Student: What is the starting design, and how does it sit on its target?

Tutor: It is a 63-residue minibinder with three helices, set against a cystatin domain-containing protein from Fagus sylvatica. Every structure and outcome here is computed, with binding judged from predicted complexes rather than measured.

Student: I have the target sequence as MAAASSDYAPRAKDAHILDEKQVHGPPEKKQKIEETNIDPMTMNDEDDELPDMTDEEMALYGRQVKESGGFDVDNFTHSFSIGRIEPISEPWSDSRKKRFGDYSKEAIEKYNTEQKKNFKFKEVVKVNTQVVQGIDYYITFKAEDASTGVIQTFQTLVYDGIGEREIILIRIKPISKQE

And the starting binder as MNLDGFSEKQRKKIEKVYKYIKKNGSDEDIEKFYKLVELLEQNELNDRMLEEAIKIFLKKLKN

Structure prediction before any mutation:
């Protein structure tokens, strides 16, 4: 019962499984793509959509991404660009607080192993998000070195994708170069 | 598909996109869309980010 069907999801409340018997007319979607090939994102938009970012906003955003790695970007609340990294404003839901904390704890454990350190997670400071083929989270958080008591600010980039999750980056937040 | 974590506006968009993929895509595309919807629900996206995720998904299907 269980193992033989593990590759498909019949129990997913999946309505299209209920119409599984397509018997004679094989639906050649390529042959009959007249009136329904219009991308639904353009056909019924009504559109209180935000305008595209201006050239000035794009230039500022691009510098922020380059300088911070995406961890420090402005909140451009009056415009939009697909694929933009943007802050997640507080207050966060309980489930988001738990998610961001769990990701930060996992990231600091990875850092401790790789760098032979013993930092303990303290708090999440801010989170930016980016839609990709999944969601990237740019998390800034604090952790305390258990041996010295020193608190450091860390940055982690966590990918939450379709069917997988990965810590892409974990580091101490870089300090601006200055002499 | 469990749509309980989405607003009514979000559910209507998801259903419209599902109908488009069901008519114009493969069974594999539908399965990928189900997985996308599950991911989006778990991540609590606002309306604009949900629409962005769908646009990115649809562009990839056309490639």
């Amino acid at each position: 019962m269980a193992a033989a069907s593990s590759d498909y999801a019949p129990r997913a409340k999946d309505a299209h499984i209920l119409d599984e018997k397509q018997v004679h007319g094989p639906p050649e979607k390529k042959q009959k793509i007249e009136e329904t090939n219009i991308d639904p994102m353009t056909m019924n938009d009504e559109d209180d959509e935000l305008p595209d970012m201006t050239d000035e906003e794009m230039a500022l955003y691009g510098r922020q991404v380059k300088e911070s790695g995406g961890f420090d970007v402005d909140n451009f609340t009056h415009s939009f660009s697909i694929g933009r990294i943007e802050p997640i404003s507080e207050p966060w839901s309980d489930s988001r607080k738990k998610r961001f904390g769990d990701y930060s704890k996992e990231a600091i454990e990875k850092y401790n192993t790789e760098q032979k350190k013993n930092f303990k997670f303290k708090e999440v400071v801010k989170v930016n998000t980016q839609v990709v083929q999944g969601i990237d989270y740019y998390i800034t958080f604090k952790a305390e070195d258990a041996s010295t008591g020193v608190i450091q600010t860390f940055q982690t980039l966590v990918y939450d994708g379709i069917g997988e999750r990965e810590i892409i980056l974990i580091r101490i937040k870089p300090i601006s170069k200055q002499e | 598909m469990n749509l309980d974590g989405f607003s009514e506006k979000q559910r209507k968009k998801i259903e419209k996109v599902y109908k488009y993929i069901k008519k114009n895509g493969s069974d594999e595309d539908i399965e990928k869309f189900y997985k996308l919807v599950e991911l989006l629900e778990q991540n609590e996206l606002n309306d604009r980010m949900l629409e962005e995720a769908i646009k990115i998904f649809l562009k990839k299907l056309k490639n």

Which parts meet?

Tutor: The binder's second helix lies against target G134, D160, G161 and I162, and its N43 and E44 hydrogen-bond to the target around R96 and Y137. The third helix covers a largely nonpolar stretch, including target P40, M41, F80, I82 and V131. The first helix reaches target D39, P40 and D45.

Student: What happens with K to R at position 32, L to M at position 45 and M to Q at position 49?

Tutor: This mutant ranks better and becomes the template, the design that further substitutions build on. In the second helix, R32 grazes target I162, where lysine had no steady contact. In the following loop, M45 rests on target I135 as leucine did, while Q49 in the third helix keeps target V131 but loses T129. The pose shifts, and binder E44 gains a salt bridge to target R96. No single substitution can take the credit.

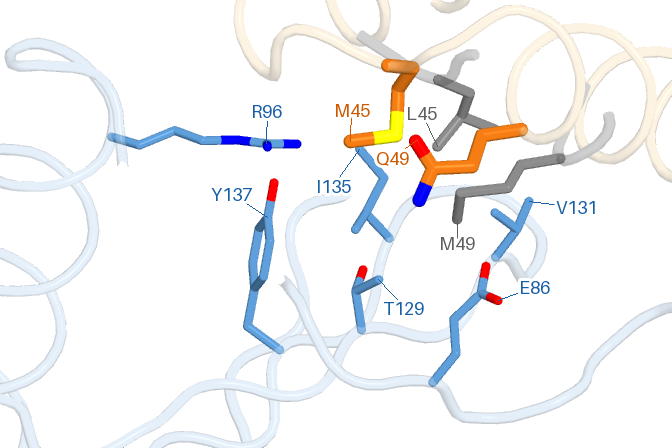
M to Q at position 49 and L to M at position 45, with old side chains gray, new ones orange and target residues, including T129, V131 and I135, blue. The close-ups each come from a single predicted structure, whose polar contacts are dashed; the description keeps to bonds found in a majority of the models.

Student: And K to R at position 19, L to Y at position 39 and I to Q at position 56?

Tutor: Binding is predicted to be greatly impaired, and no reliable placement of the binder emerges. K19 had no steady partner, but L39 sat against target D160 and G161, and I56 against V131, V132 and Q133. A bulky ring may crowd the first site, or a polar amide may suit the second poorly.

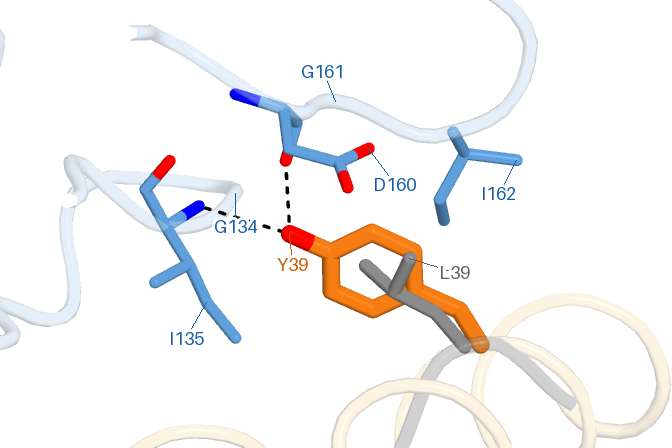
L to Y at position 39, with target G134, I135, D160, G161 and I162.

Student: What about K to E at position 55?

Tutor: It ranks about level with the template, which stays. Lysine in the third helix leaned on target M41, and glutamate touches both M41 and I82 in a shifted pose. Since reversing the charge matters so little, the carbon portion of the side chain probably makes the useful contact.

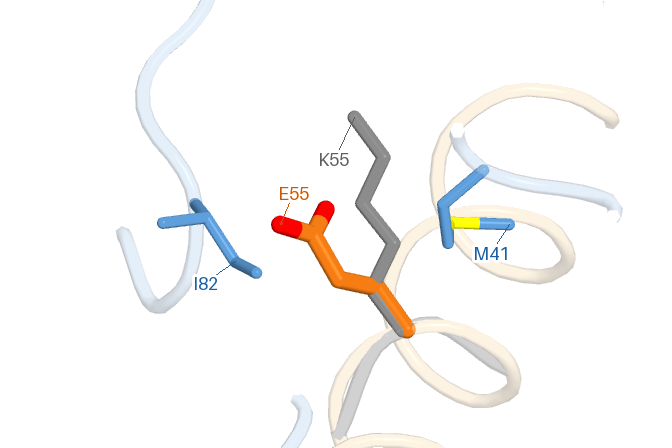
K to E at position 55, with the old binder overlaid on the new pose, near target M41 and I82.

Student: How do L to Q at position 39 and E to A at position 52 fare?

Tutor: The modelled interface deteriorates. Q39 touches target I135 and hydrogen-bonds to the backbone of D160 and G161. But E52 lay against target F80, I82 and V131 and bonded to the G83 backbone, whereas alanine reaches only V131. Binder N43, E44 and K55 also lose contacts. Shortening residue 52 may cost more than the new bonds return, though the two effects cannot be separated.

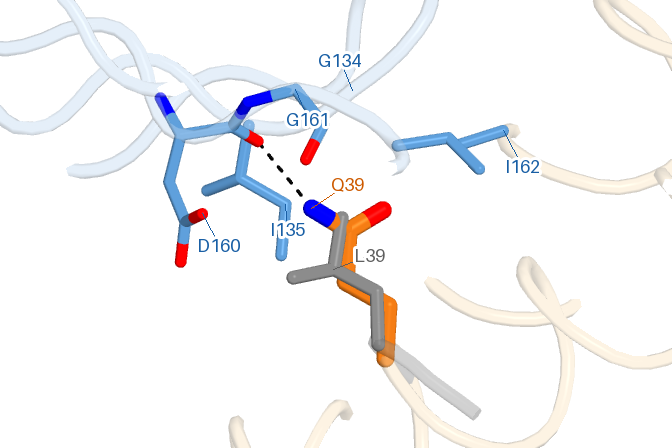
L to Q at position 39, with target I135, D160 and G161 among the residues drawn.

Student: And E to H at position 52 with L to F at position 58?

Tutor: That pair scores far below the template, with no trustworthy complex to inspect. Histidine might not reproduce glutamate's fit by target F80, I82 and G83. Phenylalanine might be too large where L58, also in the third helix, met target P40 and M41. Either could be responsible.

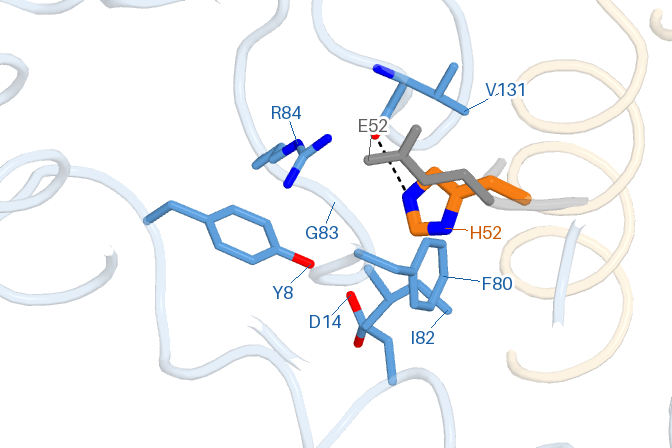
E to H at position 52, with nearby target residues including F80, I82, G83 and V131.

Student: What does K to A at position 60 do?

Tutor: It is predicted to boost binding greatly, and this mutant is the new template. Lysine, late in the third helix, lay along target Q133 and hydrogen-bonded to it, while alanine only brushes it. Binder I56 gains target I82 and binder K13 gains target M43, although the E44 salt bridge goes. Perhaps removing a long, flexible side chain lets the helix settle more closely. A hydrogen bond is not necessarily worth keeping.

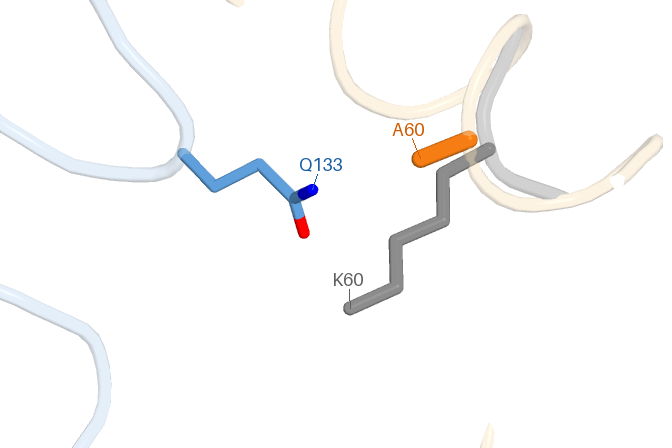
K to A at position 60, with the old binder overlaid on the new pose, beside target Q133.

Student: How about E to D at position 31, Q to D at position 42 and R to K at position 48?

Tutor: The ranking is essentially unchanged, so the template stands. Residue 31 has no steady partner either way. Residue 42 bonds to target R99 through its backbone, which aspartate can do as well as glutamine. At the start of the third helix, K48 retains arginine's positive charge and its contact with target F80.

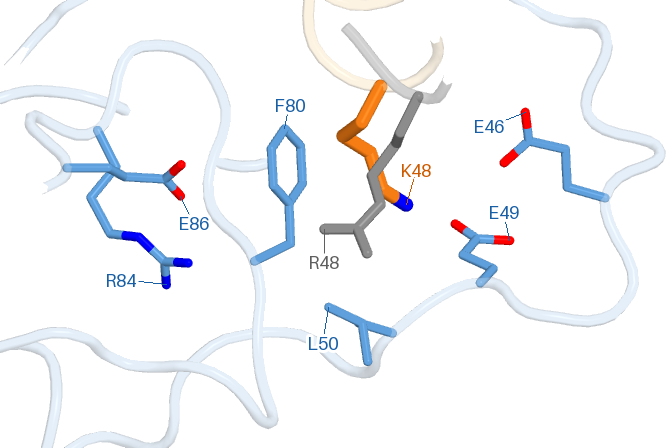
R to K at position 48, with target residues including L50, F80, R84 and E86.

Student: And R to A at position 32?

Tutor: This one ranks worse. In the current template, R32 hydrogen-bonds to target Q133, and alanine makes no lasting contact. The pose shifts and binder K13 leaves target M43. Binder E44 and K62 gain salt bridges, but apparently not enough to compensate. Arginine's reach may help hold the second helix in position.

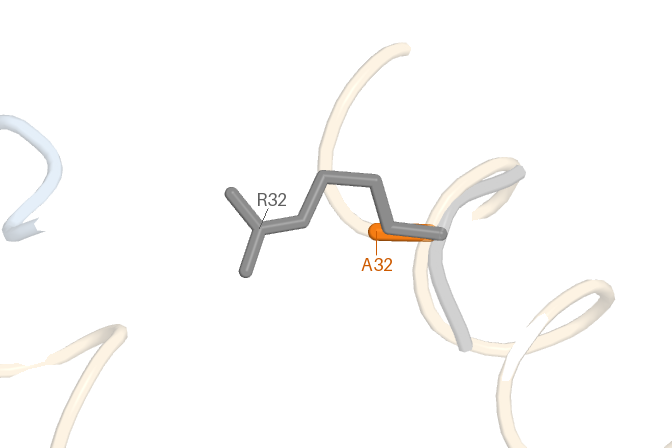
R to A at position 32, with the old binder overlaid on the new pose and no target residue close enough to draw.

Student: What comes of R to E at position 48?

Tutor: Predicted binding diminishes sharply. Both side chains touch target F80, but arginine sat near the positive R84, while glutamate sits near the negative E86. The pose moves, and K13 again loses target M43. Given that the mutant with lysine here held level, repulsion from E86 is a plausible cause.

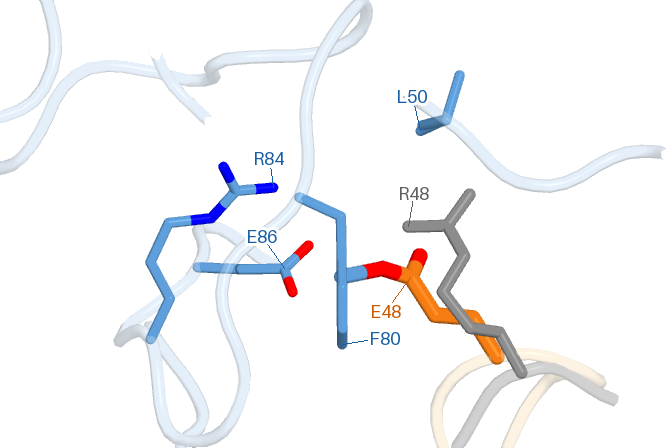
R to E at position 48, with target L50, F80, R84 and E86.

Student: What about K to I at position 55 with N to Q at position 63?

Tutor: The modelled interface improves, and both substitutions enter the template. Residue 55 moves from target M41 to I82, pairing two branched, nonpolar side chains. Binder R48 gains target L50, and Y20 and K62 engage target D39, while E44 loses its bond to target S95. Residue 63, at the chain's end, has no steady contact in either form, so isoleucine is the likelier contributor, though it is not tested alone.

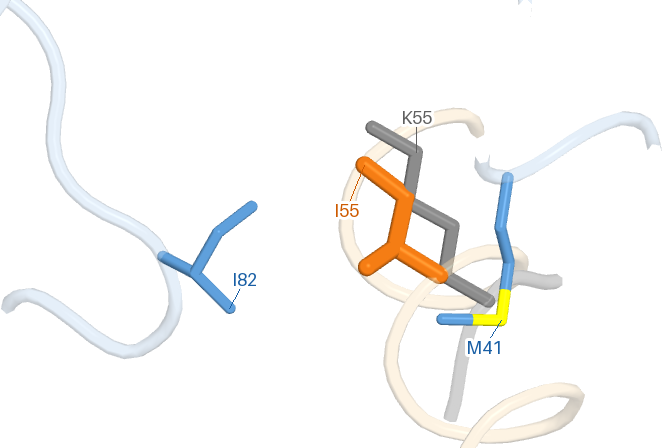
K to I at position 55, with target M41 and I82.

Student: And A to Y at position 53?

Tutor: It ranks far worse. Alanine in the third helix only skimmed target V131. Tyrosine presses against it, but the pose shifts and binder K62 loses its salt bridge to target D39. The likely reason is that the gap has too little room for a ring.

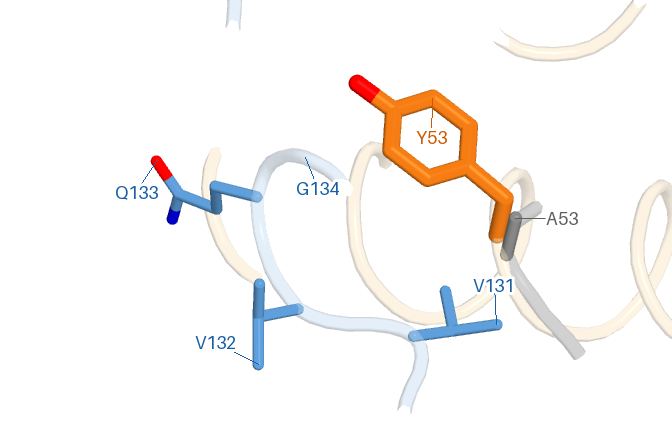
A to Y at position 53, with target V131, V132, Q133 and G134.

Student: How does K to M at position 35 do?

Tutor: It scores below the template. Methionine in the second helix rests against target I162 just as lysine did, and binder R32 and F57 now touch I162 too. These contacts do not explain the decline.

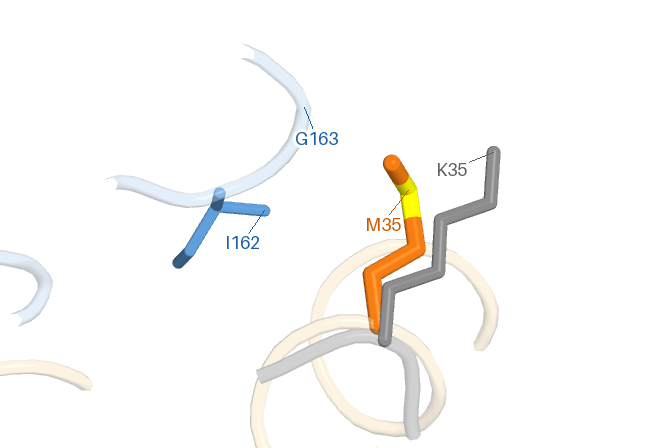
K to M at position 35, with the old binder overlaid on the new pose, near target I162 and G163.

Student: And L to I at position 61?

Tutor: That is predicted to impair binding, even though binder N43 and E44 gain hydrogen bonds to target D160 and S95. Neither side chain has a steady target contact, so the interface offers no explanation. Isoleucine branches close to the backbone and might suit the end of the third helix less well.

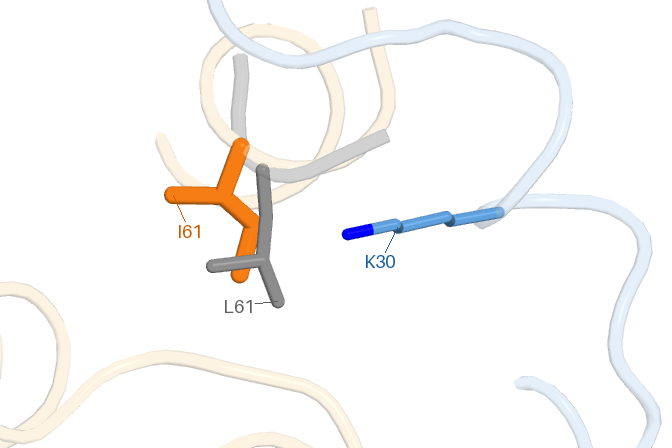
L to I at position 61, with target K30.

Student: What about L to F at position 58 by itself?

Tutor: The modelled interface deteriorates greatly. Phenylalanine meets target P40 and M41 as leucine did, and E44 regains its bond to target S95, so no lost contact accounts for it. The rigid ring may simply fit less well. This substitution could also have hurt the earlier mutant with H52, although the template was different.

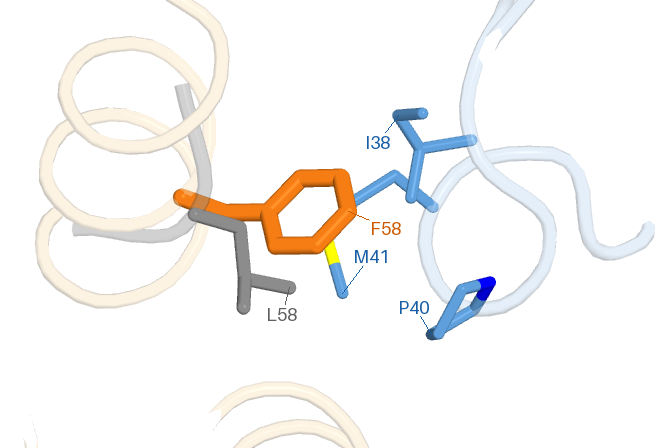
L to F at position 58, with target I38, P40 and M41.

Student: And K to A at position 19, S to T at position 26 and E to R at position 51?

Tutor: Predicted binding hardly changes, and the template is kept. Residues 19 and 26 have no steady target contact before or after. E51 sat near the like-charged target D45, and arginine removes that pairing but only brushes target N44 and F80. Binder L39 gains target G134, while R48 loses target L50, so small effects may cancel.

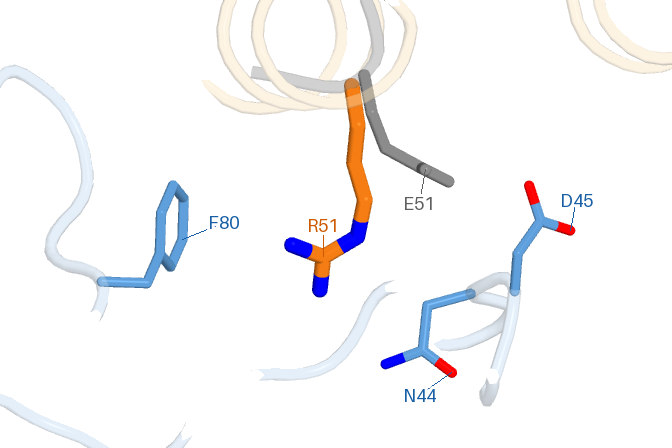
E to R at position 51, with target N44, D45 and F80.

Student: Which design is best overall?

Tutor: The one carrying R32, M45, Q49, I55, A60 and Q63. It ranks far better than the start, and its interface is predicted with confidence. Its sequence is MNLDGFSEKQRKKIEKVYKYIKKNGSDEDIERFYKLVELLEQNEMNDRQLEEAIIIFLKALKQ

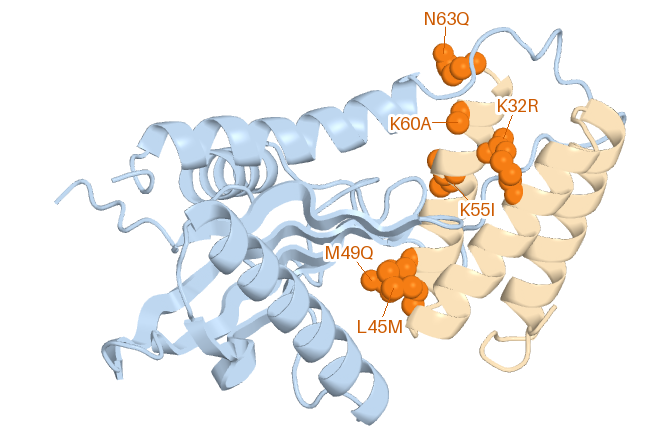
The final complex, with the target pale blue, the binder pale orange and side chains that differ from the start as orange spheres.

Student: So what does this target want from a binder?

Tutor: The predictions favor a closely fitted third helix, with I55 and I56 at target I82, leucine at 58 against P40 and M41, and E52 spanning F80, I82 and V131 while bonding to the G83 backbone. They prefer small residues at 53 and 60, a positive one at 48, arginine over alanine at 32, lysine over methionine at 35 and leucine over isoleucine at 61.

The best model also has binder L39 against target I135, D160 and G161, and N43 and E44 bonding around R96. Those two are never varied, and the evidence for 39, 52, 56 and I55 comes from combined substitutions. The predictions argue most clearly against aromatic rings at 53 or 58 and a negative charge at 48.